Interviewer: The target is a DUF1310 family protein from Carnobacteriaceae: MKKIIKYATALSTIVLAGTAYQYKKQLDKQHLCDTILSNAKTDSRLQGHVVGSFINMTKEYSDVFDMNVFVGGVTTTQYTYDFVADAQTGALLALHQQIRL

The starting antibody Fv, numbered sequentially along each chain, is: VH: DVQLVESGGGLVQPGGSRKLSCAASGFTLSDYAMHWVRQAPEKGLEWVAYIRRKGNKSYYADTVKGRFTISRDNPKNTLFLQMTSLRSEDTAMYYCAREDTYLGLNIRGMAVWGAGTTVTVSS VL: DIQLTQSPASLAVSLGQRVTISCRASESLLRSFRNRLQWYQQKPGQPPKLLIYAASNLASGVPARFSGSGSGTDFSLNIHPVEEDDIAMYFCQQSYKMPPTFGGGTKLEIK

Co-folded model of the target and the binder:
């Protein structure tokens, strides 16, 4: 009756709100990662022209920096670079030219 | 030279306790996360415990959880493994190992190992 | 927990031959284009020694006749040419997630 309809409506609203929260959370992470990539690709330490880049959108913990980080890379016409960024703020914590053995 | 030296092993009865030490030299222990890894006679390697550089978080193998405690004294450059409620299955060579990182990432593995100390649990 | 399955459990080869040791992981070890897989050598009476990190990178001081390959779930350690000094146990190990786990080991002997 009306009680069952109220429960079904309330459940649908809870699911919708949870879906919207997850969607916004994903958009915020995507925006932060896009900003990190943009900053890494324009960093003045790079030599050559950028030909590729990546960022892993899944965080990992860094014991050295004592925080969650995003890990990525930038490839130029001359070198390949690794970077690590603060997963909260997006600040670039390290950018290093890969060392060939 | 970089070195790790374990001590404190020996013969202990079931249900007993033992505290292992791992002395580091040639490097600053507080710059590295550390592991304990054990090897029963004629068996493979079994990870035992891990502790972060600052000692603020530790992880344990399910087989030792609640019985073993990893700790560190960074000013003394020393790592410890406190073992309690020892069982015959704990009989092994115990190694401490230094975890190395690249850009703060755990991709270099355990690059420095001690020679080990033997714990024998027998009635 | 990630299981690592090594094969073979043991083998005996002649000096100068090629050895390939396999390690298979129960889930992918690849993160950010790096495989979190190490290889260790353990000679009789000695602690383990790191040979290979991140699947394919030679650790410092390790001879070039050792090499590592593979990605994701399937990895190999290659030794060519095999020398007398290579008599040892070999272990793979993952650092992808807690708890770290080791393969069961492979015993290498010389005929």
């Amino acid at each position: 009756m009306k009680k069952i309809i109220k429960y079904a409506t309330a459940l649908s609203t809870i699911v919708l709100a949870g879906t919207a929260y997850q969607y916004k959370k994903q958009l915020d992470k995507q925006h932060l990662c896009d900003t990190i990539l943009s900053n890494a690709k324009t960093d003045s330490r790079l030599q050559g022209h950028v030909v590729g880049s990546f960022i892993n959108m899944t965080k990992e913990y860094s014991d050295v920096f004592d925080m969650n980080v995003f890990v990525g890379g930038v490839t130029t016409t001359q070198y390949t670079y690794d970077f690590v960024a603060d997963a909260q703020t997006g600040a670039l914590l390290a950018l290093h030219q890969q060392i060939r053995l | 030279d970089v070195q790790l030296v374990e001590s404190g092993g020996g013969l202990v009865q079931p249900g007993g306790s033992r505290k292992l030490s791992c002395a580091a030299s040639g490097f600053t222990l507080s710059d590295y996360a550390m592991h304990w890894v054990r090897q029963a006679p004629e068996k493979g390697l079994e990870w035992v415990a891990y502790i972060r550089r600052k000692g603020n978080k530790s992880y344990y193998a399910d087989t030792v959880k609640g019985r073993f405690t990893i700790s560190r004294d960074n000013p003394k450059n020393t790592l410890f493994l406190q073992m309690t409620s020892l069982r015959s299955e704990d009989t092994a060579m115990y190694y401490c190992a230094r975890e190395d990182t690249y850009l703060g990432l755990n991709i270099r593995g355990m690059a420095v190992w001690g020679a080990g100390t033997t714990v024998t649990v027998s009635s | 927990d990630i299981q690592l399955t090594q094969s073979p459990a043991s083998l005996a080869v002649s000096l100068g031959q090629r050895v390939t040791i396999s390690c298979r992981a129960s889930e992918s070890l690849l993160r950010s284009f790096r495989n979190r897989l190490q290889w260790y050598q353990q000679k009789p009476g000695q602690p383990p020694k790191l040979l290979i990190y991140a699947a394919s990178n030679l650790a410092s001081g390790v001879p070039a006749r050792f090499s590592g390959s593979g990605s994701g779930t399937d990895f190999s350690l290659n030794i060519h040419p095999v020398e007398e000094d290579d008599i040892a146990m070999y272990f793979c190990q993952q650092s992808y997630k807690m708890p770290p786990t080791f393969g069961g080991g492979t015993k290498l002997e010389i005929k």

Designer: Every structure here, like every gain, loss or tie in binding, is computed rather than measured.

Interviewer: What does heavy L29→F, in CDR-H1, do?

Designer: Predicted binding is essentially unchanged. Neither leucine nor the larger phenylalanine keeps in contact with the target, so the starting design remains the baseline.

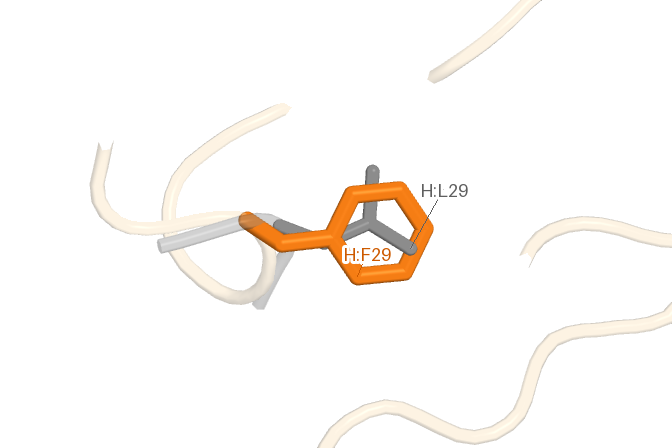
Heavy L29→F, with the old side chain gray and the new one orange; target residues, blue in close-ups, are too distant to appear here. These views use one predicted model apiece and draw its polar contacts as dashes; the description keeps to bonds found in a majority of the models.

Interviewer: And light S32→L, in CDR-L1?

Designer: It is predicted to diminish binding. Serine hydrogen-bonds to target N56 and rests against V71, while leucine cannot be placed reliably. Losing the hydroxyl and adding bulk probably suits this spot poorly.

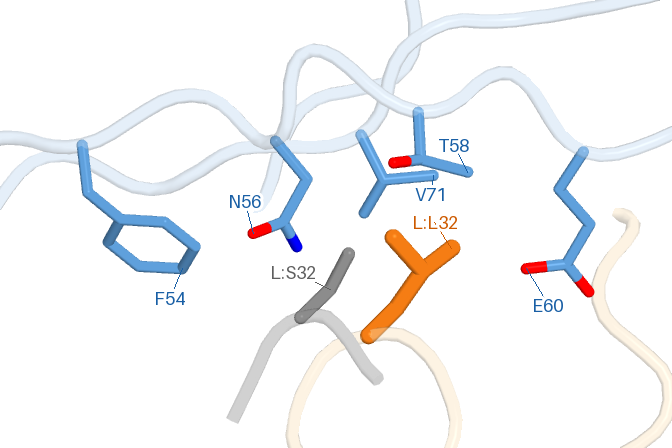
Light S32→L, with target F54, N56, T58, E60 and V71.

Interviewer: What about heavy R52→F, in CDR-H2?

Designer: Computed binding holds about level, so arginine stays. Both side chains lie against target Y61 and D63, but only arginine hydrogen-bonds to Y61. That bond may matter little, or the ring's packing may compensate.

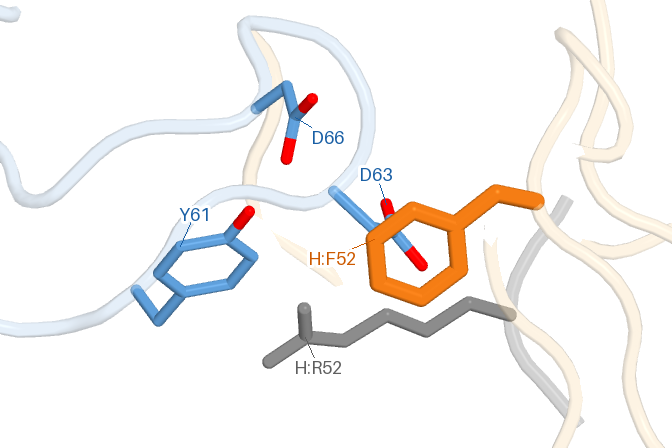
Heavy R52→F, with target Y61, D63 and D66.

Interviewer: How does light L58→V, in CDR-L2, fare?

Designer: Expected affinity is much the same, and the baseline stands. Neither hydrophobic side chain consistently engages the target.

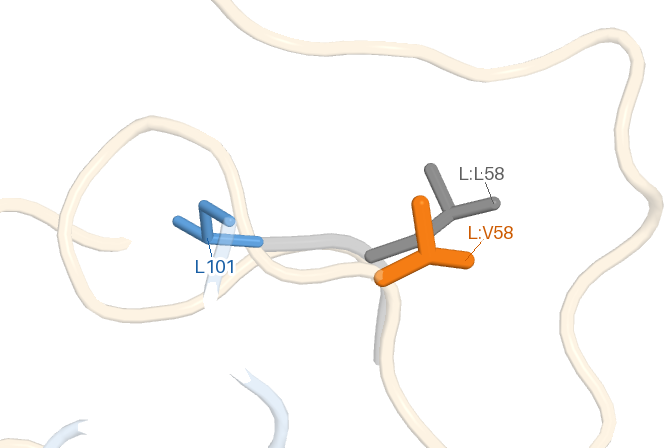
Light L58→V, with target L101.

Interviewer: Heavy R53→E reverses a charge in CDR-H2. What happens?

Designer: Predicted binding is weaker. Arginine forms a salt bridge with target D63, and it hydrogen-bonds and packs with both D63 and V64. Glutamate retains only the V64 packing and probably repels D63. Light S32 gains a hydrogen bond to target E60, but that apparently falls short of compensating.

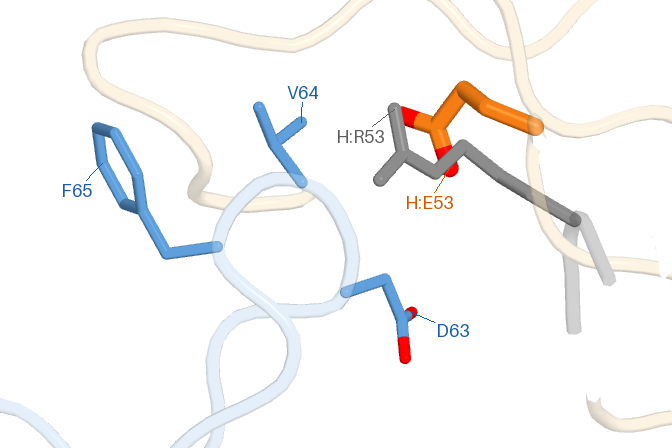
Heavy R53→E, with target D63, V64 and F65.

Interviewer: And heavy N56→F, in the same loop?

Designer: This variant underperforms in silico. Asparagine just grazes target D66, and phenylalanine finds no lasting partner. A polar group may suit that acidic edge better, though so faint a contact explains little.

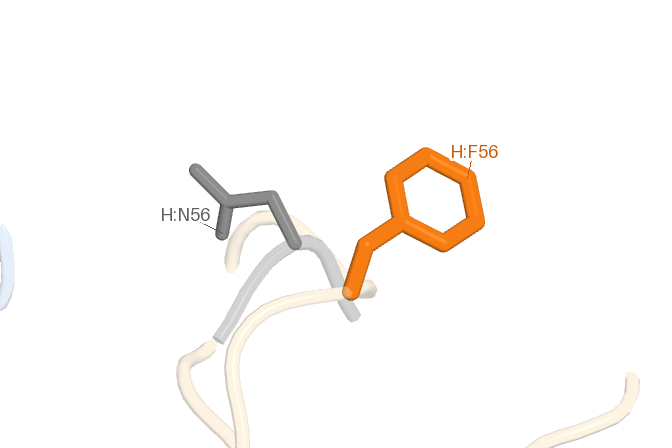
Heavy N56→F, with no target residue near enough to show.

Interviewer: What comes of light R34→H, in CDR-L1?

Designer: It is expected to enhance affinity, and it joins the baseline. Arginine's salt bridge with target D82 gives way to a marginal touch from histidine. Meanwhile, light S32 gains a hydrogen bond to target E60, and light F33 adds packing against target I55 and N56. The shorter side chain may let the loop settle more closely, repaying the lost bridge.

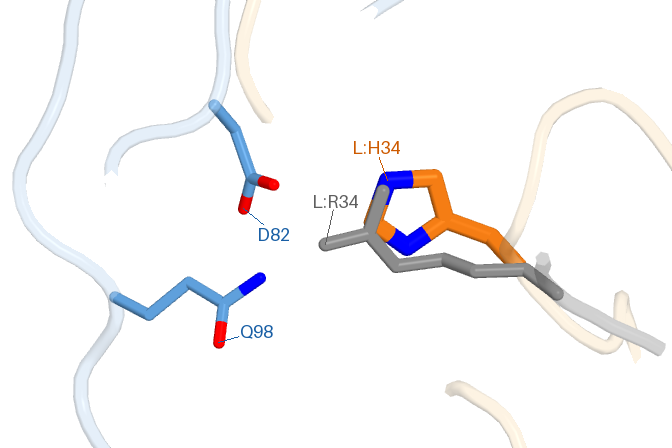
Light R34→H, with target D82 and Q98.

Interviewer: In CDR-H3, what does heavy L103→G do?

Designer: Computed binding goes down. Leucine covers target D82, F83, V84, A94 and H96, whereas glycine only skims F65, V84, A94 and H96. Removing the side chain probably leaves this strand surface poorly covered, and it may also loosen the loop.

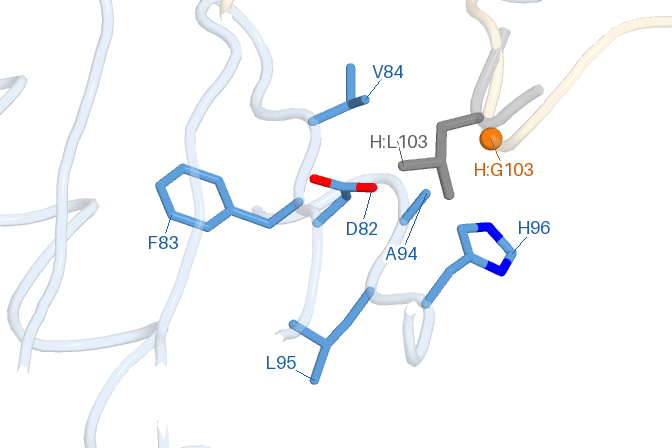
Heavy L103→G, with target D82, F83, V84, A94, L95 and H96.

Interviewer: And heavy L105→E, further along that loop?

Designer: Predicted binding is far weaker. Leucine sits against target E60, V71 and V84, while glutamate's position is uncertain. A charge is likely costly to bury against valines, and this one could also repel E60.

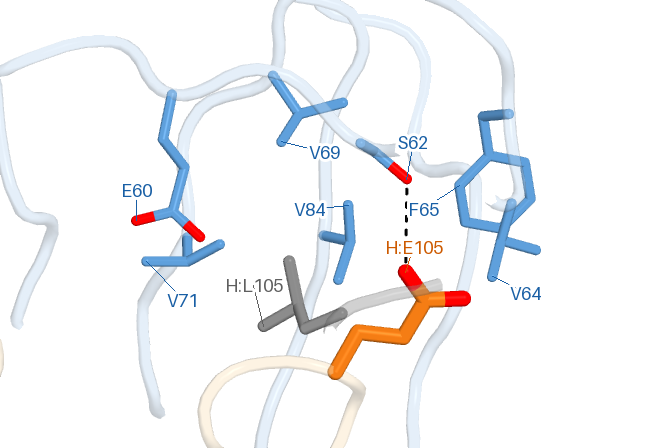
Heavy L105→E, with target residues including E60, V69, V71 and V84.

Interviewer: How about heavy E99→H, at the start of CDR-H3?

Designer: It is predicted to boost binding, so the baseline now carries it alongside light H34. Neither glutamate nor histidine holds a contact with the target. Elsewhere, heavy R53 regains a hydrogen bond to the backbone of target V64, and light F33 loses packing against target G72. Removing a negative charge may help against this acidic site, or the loop may shift, but the contacts don't settle the cause.

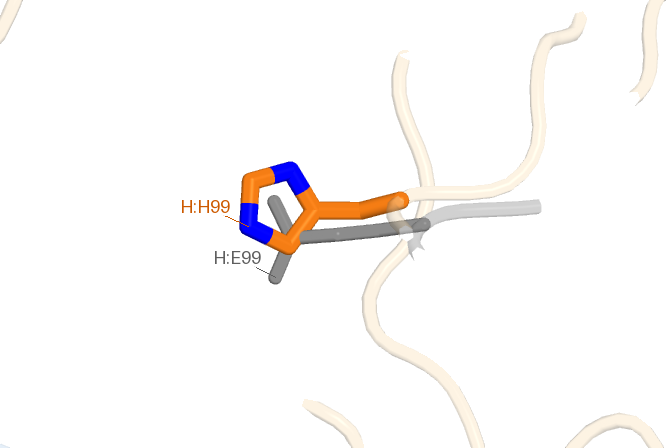
Heavy E99→H, with no target residue within drawing range.

Interviewer: What follows from light P100→L, in CDR-L3?

Designer: It roughly ties with the baseline in silico and is not carried forward. Neither residue steadily touches the target. Light F33 picks up packing against target G72, while heavy L105 loses its packing against target E60, changes that may offset each other.

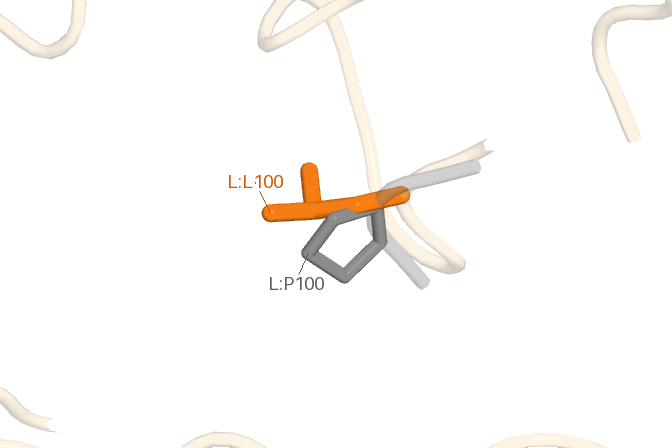
Light P100→L, with no target residue close enough to appear.

Interviewer: Back in CDR-L1, what about light R36→H?

Designer: Computed binding goes down sharply. Arginine makes a salt bridge with target E60, but the shorter, mostly neutral histidine has no stable contact. Light R31 takes up a bridge to E60, light S32 packs against target F54, and light H34 hydrogen-bonds to target D82. However, heavy L103 loses target V84 and A94, and heavy G104 loses its backbone hydrogen bond to target S62, suggesting that the disturbance reaches CDR-H3.

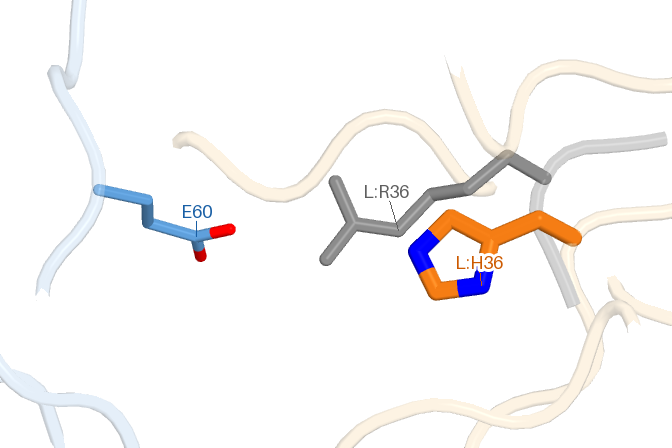
Light R36→H, with target E60.

Interviewer: And light R36→A?

Designer: This substitution is also expected to reduce affinity greatly. Alanine loses the bridge to target E60. Light R31 again steps in, and light F33 gains packing against target D82, but F33 leaves target I55. Light S32 loses its hydrogen bond to E60, and heavy Y102 its packing against target H96. Together, the two variants suggest that light R36 positions the surrounding interface in a way that a bridge from R31 cannot.

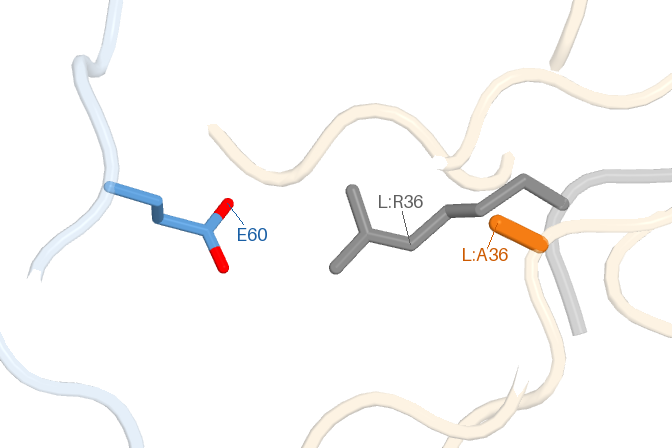
Light R36→A, with target E60.

Interviewer: What does heavy L105→R do in CDR-H3?

Designer: It underperforms by a wide margin in silico. Leucine nestles against target E60, V71 and V84, while arginine has no dependable placement. Since either charge is predicted to diminish binding, the likely need here is a hydrophobic fit, despite the nearby glutamate.

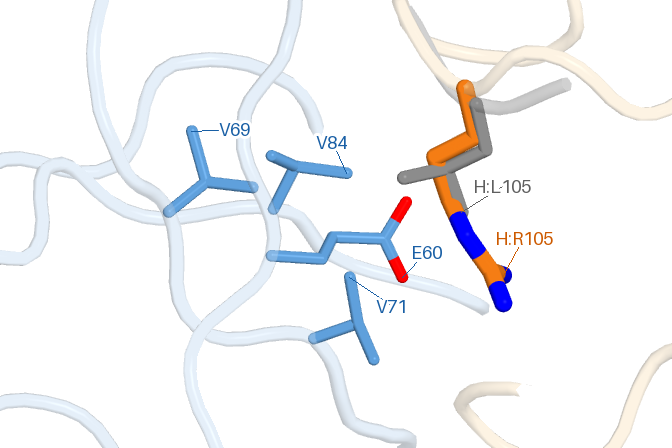
Heavy L105→R, with target E60, V69, V71 and V84.

Interviewer: And heavy Y50→F, in CDR-H2?

Designer: Predicted binding is much weaker, so tyrosine stays. Tyrosine only brushes target D63, whereas phenylalanine packs against it, and heavy R52 gains a salt bridge with target D66. Those contacts don't explain the drop. The hydroxyl might support the antibody's own loop arrangement, but that is conjecture.

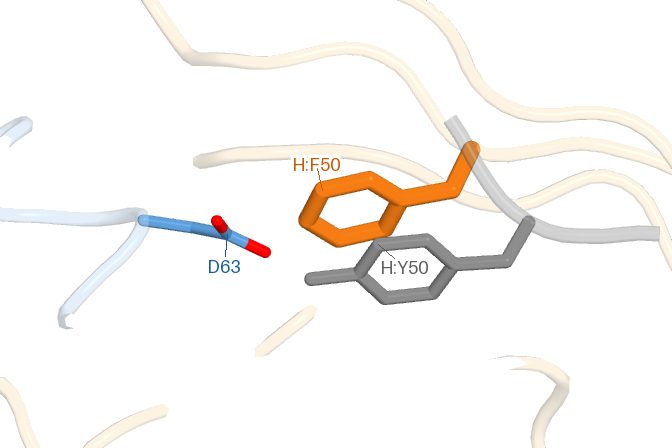
Heavy Y50→F, with target D63.

Interviewer: Which design comes out best overall?

Designer: The one combining light R34→H and heavy E99→H. Its predicted binding is far stronger than the starting design's, with moderate confidence in the modelled interface. Its sequence is: VH: DVQLVESGGGLVQPGGSRKLSCAASGFTLSDYAMHWVRQAPEKGLEWVAYIRRKGNKSYYADTVKGRFTISRDNPKNTLFLQMTSLRSEDTAMYYCARHDTYLGLNIRGMAVWGAGTTVTVSS VL: DIQLTQSPASLAVSLGQRVTISCRASESLLRSFHNRLQWYQQKPGQPPKLLIYAASNLASGVPARFSGSGSGTDFSLNIHPVEEDDIAMYFCQQSYKMPPTFGGGTKLEIK

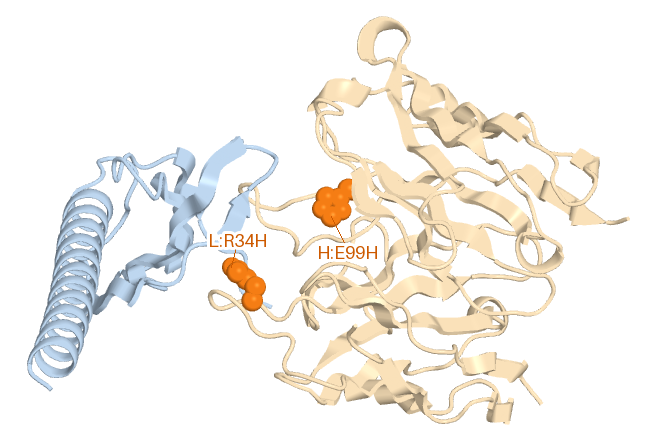
The final complex, with the target pale blue, the binder pale orange, and light R34→H and heavy E99→H as orange spheres.

Interviewer: What does this target want from a binder?

Designer: The predictions favor hydrophobic packing on the target's strands, flanked by well-placed positive charges. That means leucine at heavy 103, over target V84, A94 and H96, and at heavy 105, against V71 and V84. It also means arginine at light 36, facing target E60, and at heavy 53, facing target D63. Small, polar serine suits light 32, beside target N56, and tyrosine is strongly preferred to phenylalanine at heavy 50. Heavy K54, Y102 and G104 and light F33 also make modelled contacts, though no variant tests them.

Histidine is favored over the starting residues at light 34 and heavy 99, probably through indirect effects. The predictions argue against a charge at heavy 105, an acid at heavy 53, glycine at heavy 103, bulky hydrophobic groups at light 32 or heavy 56, and giving up the arginine at light 36.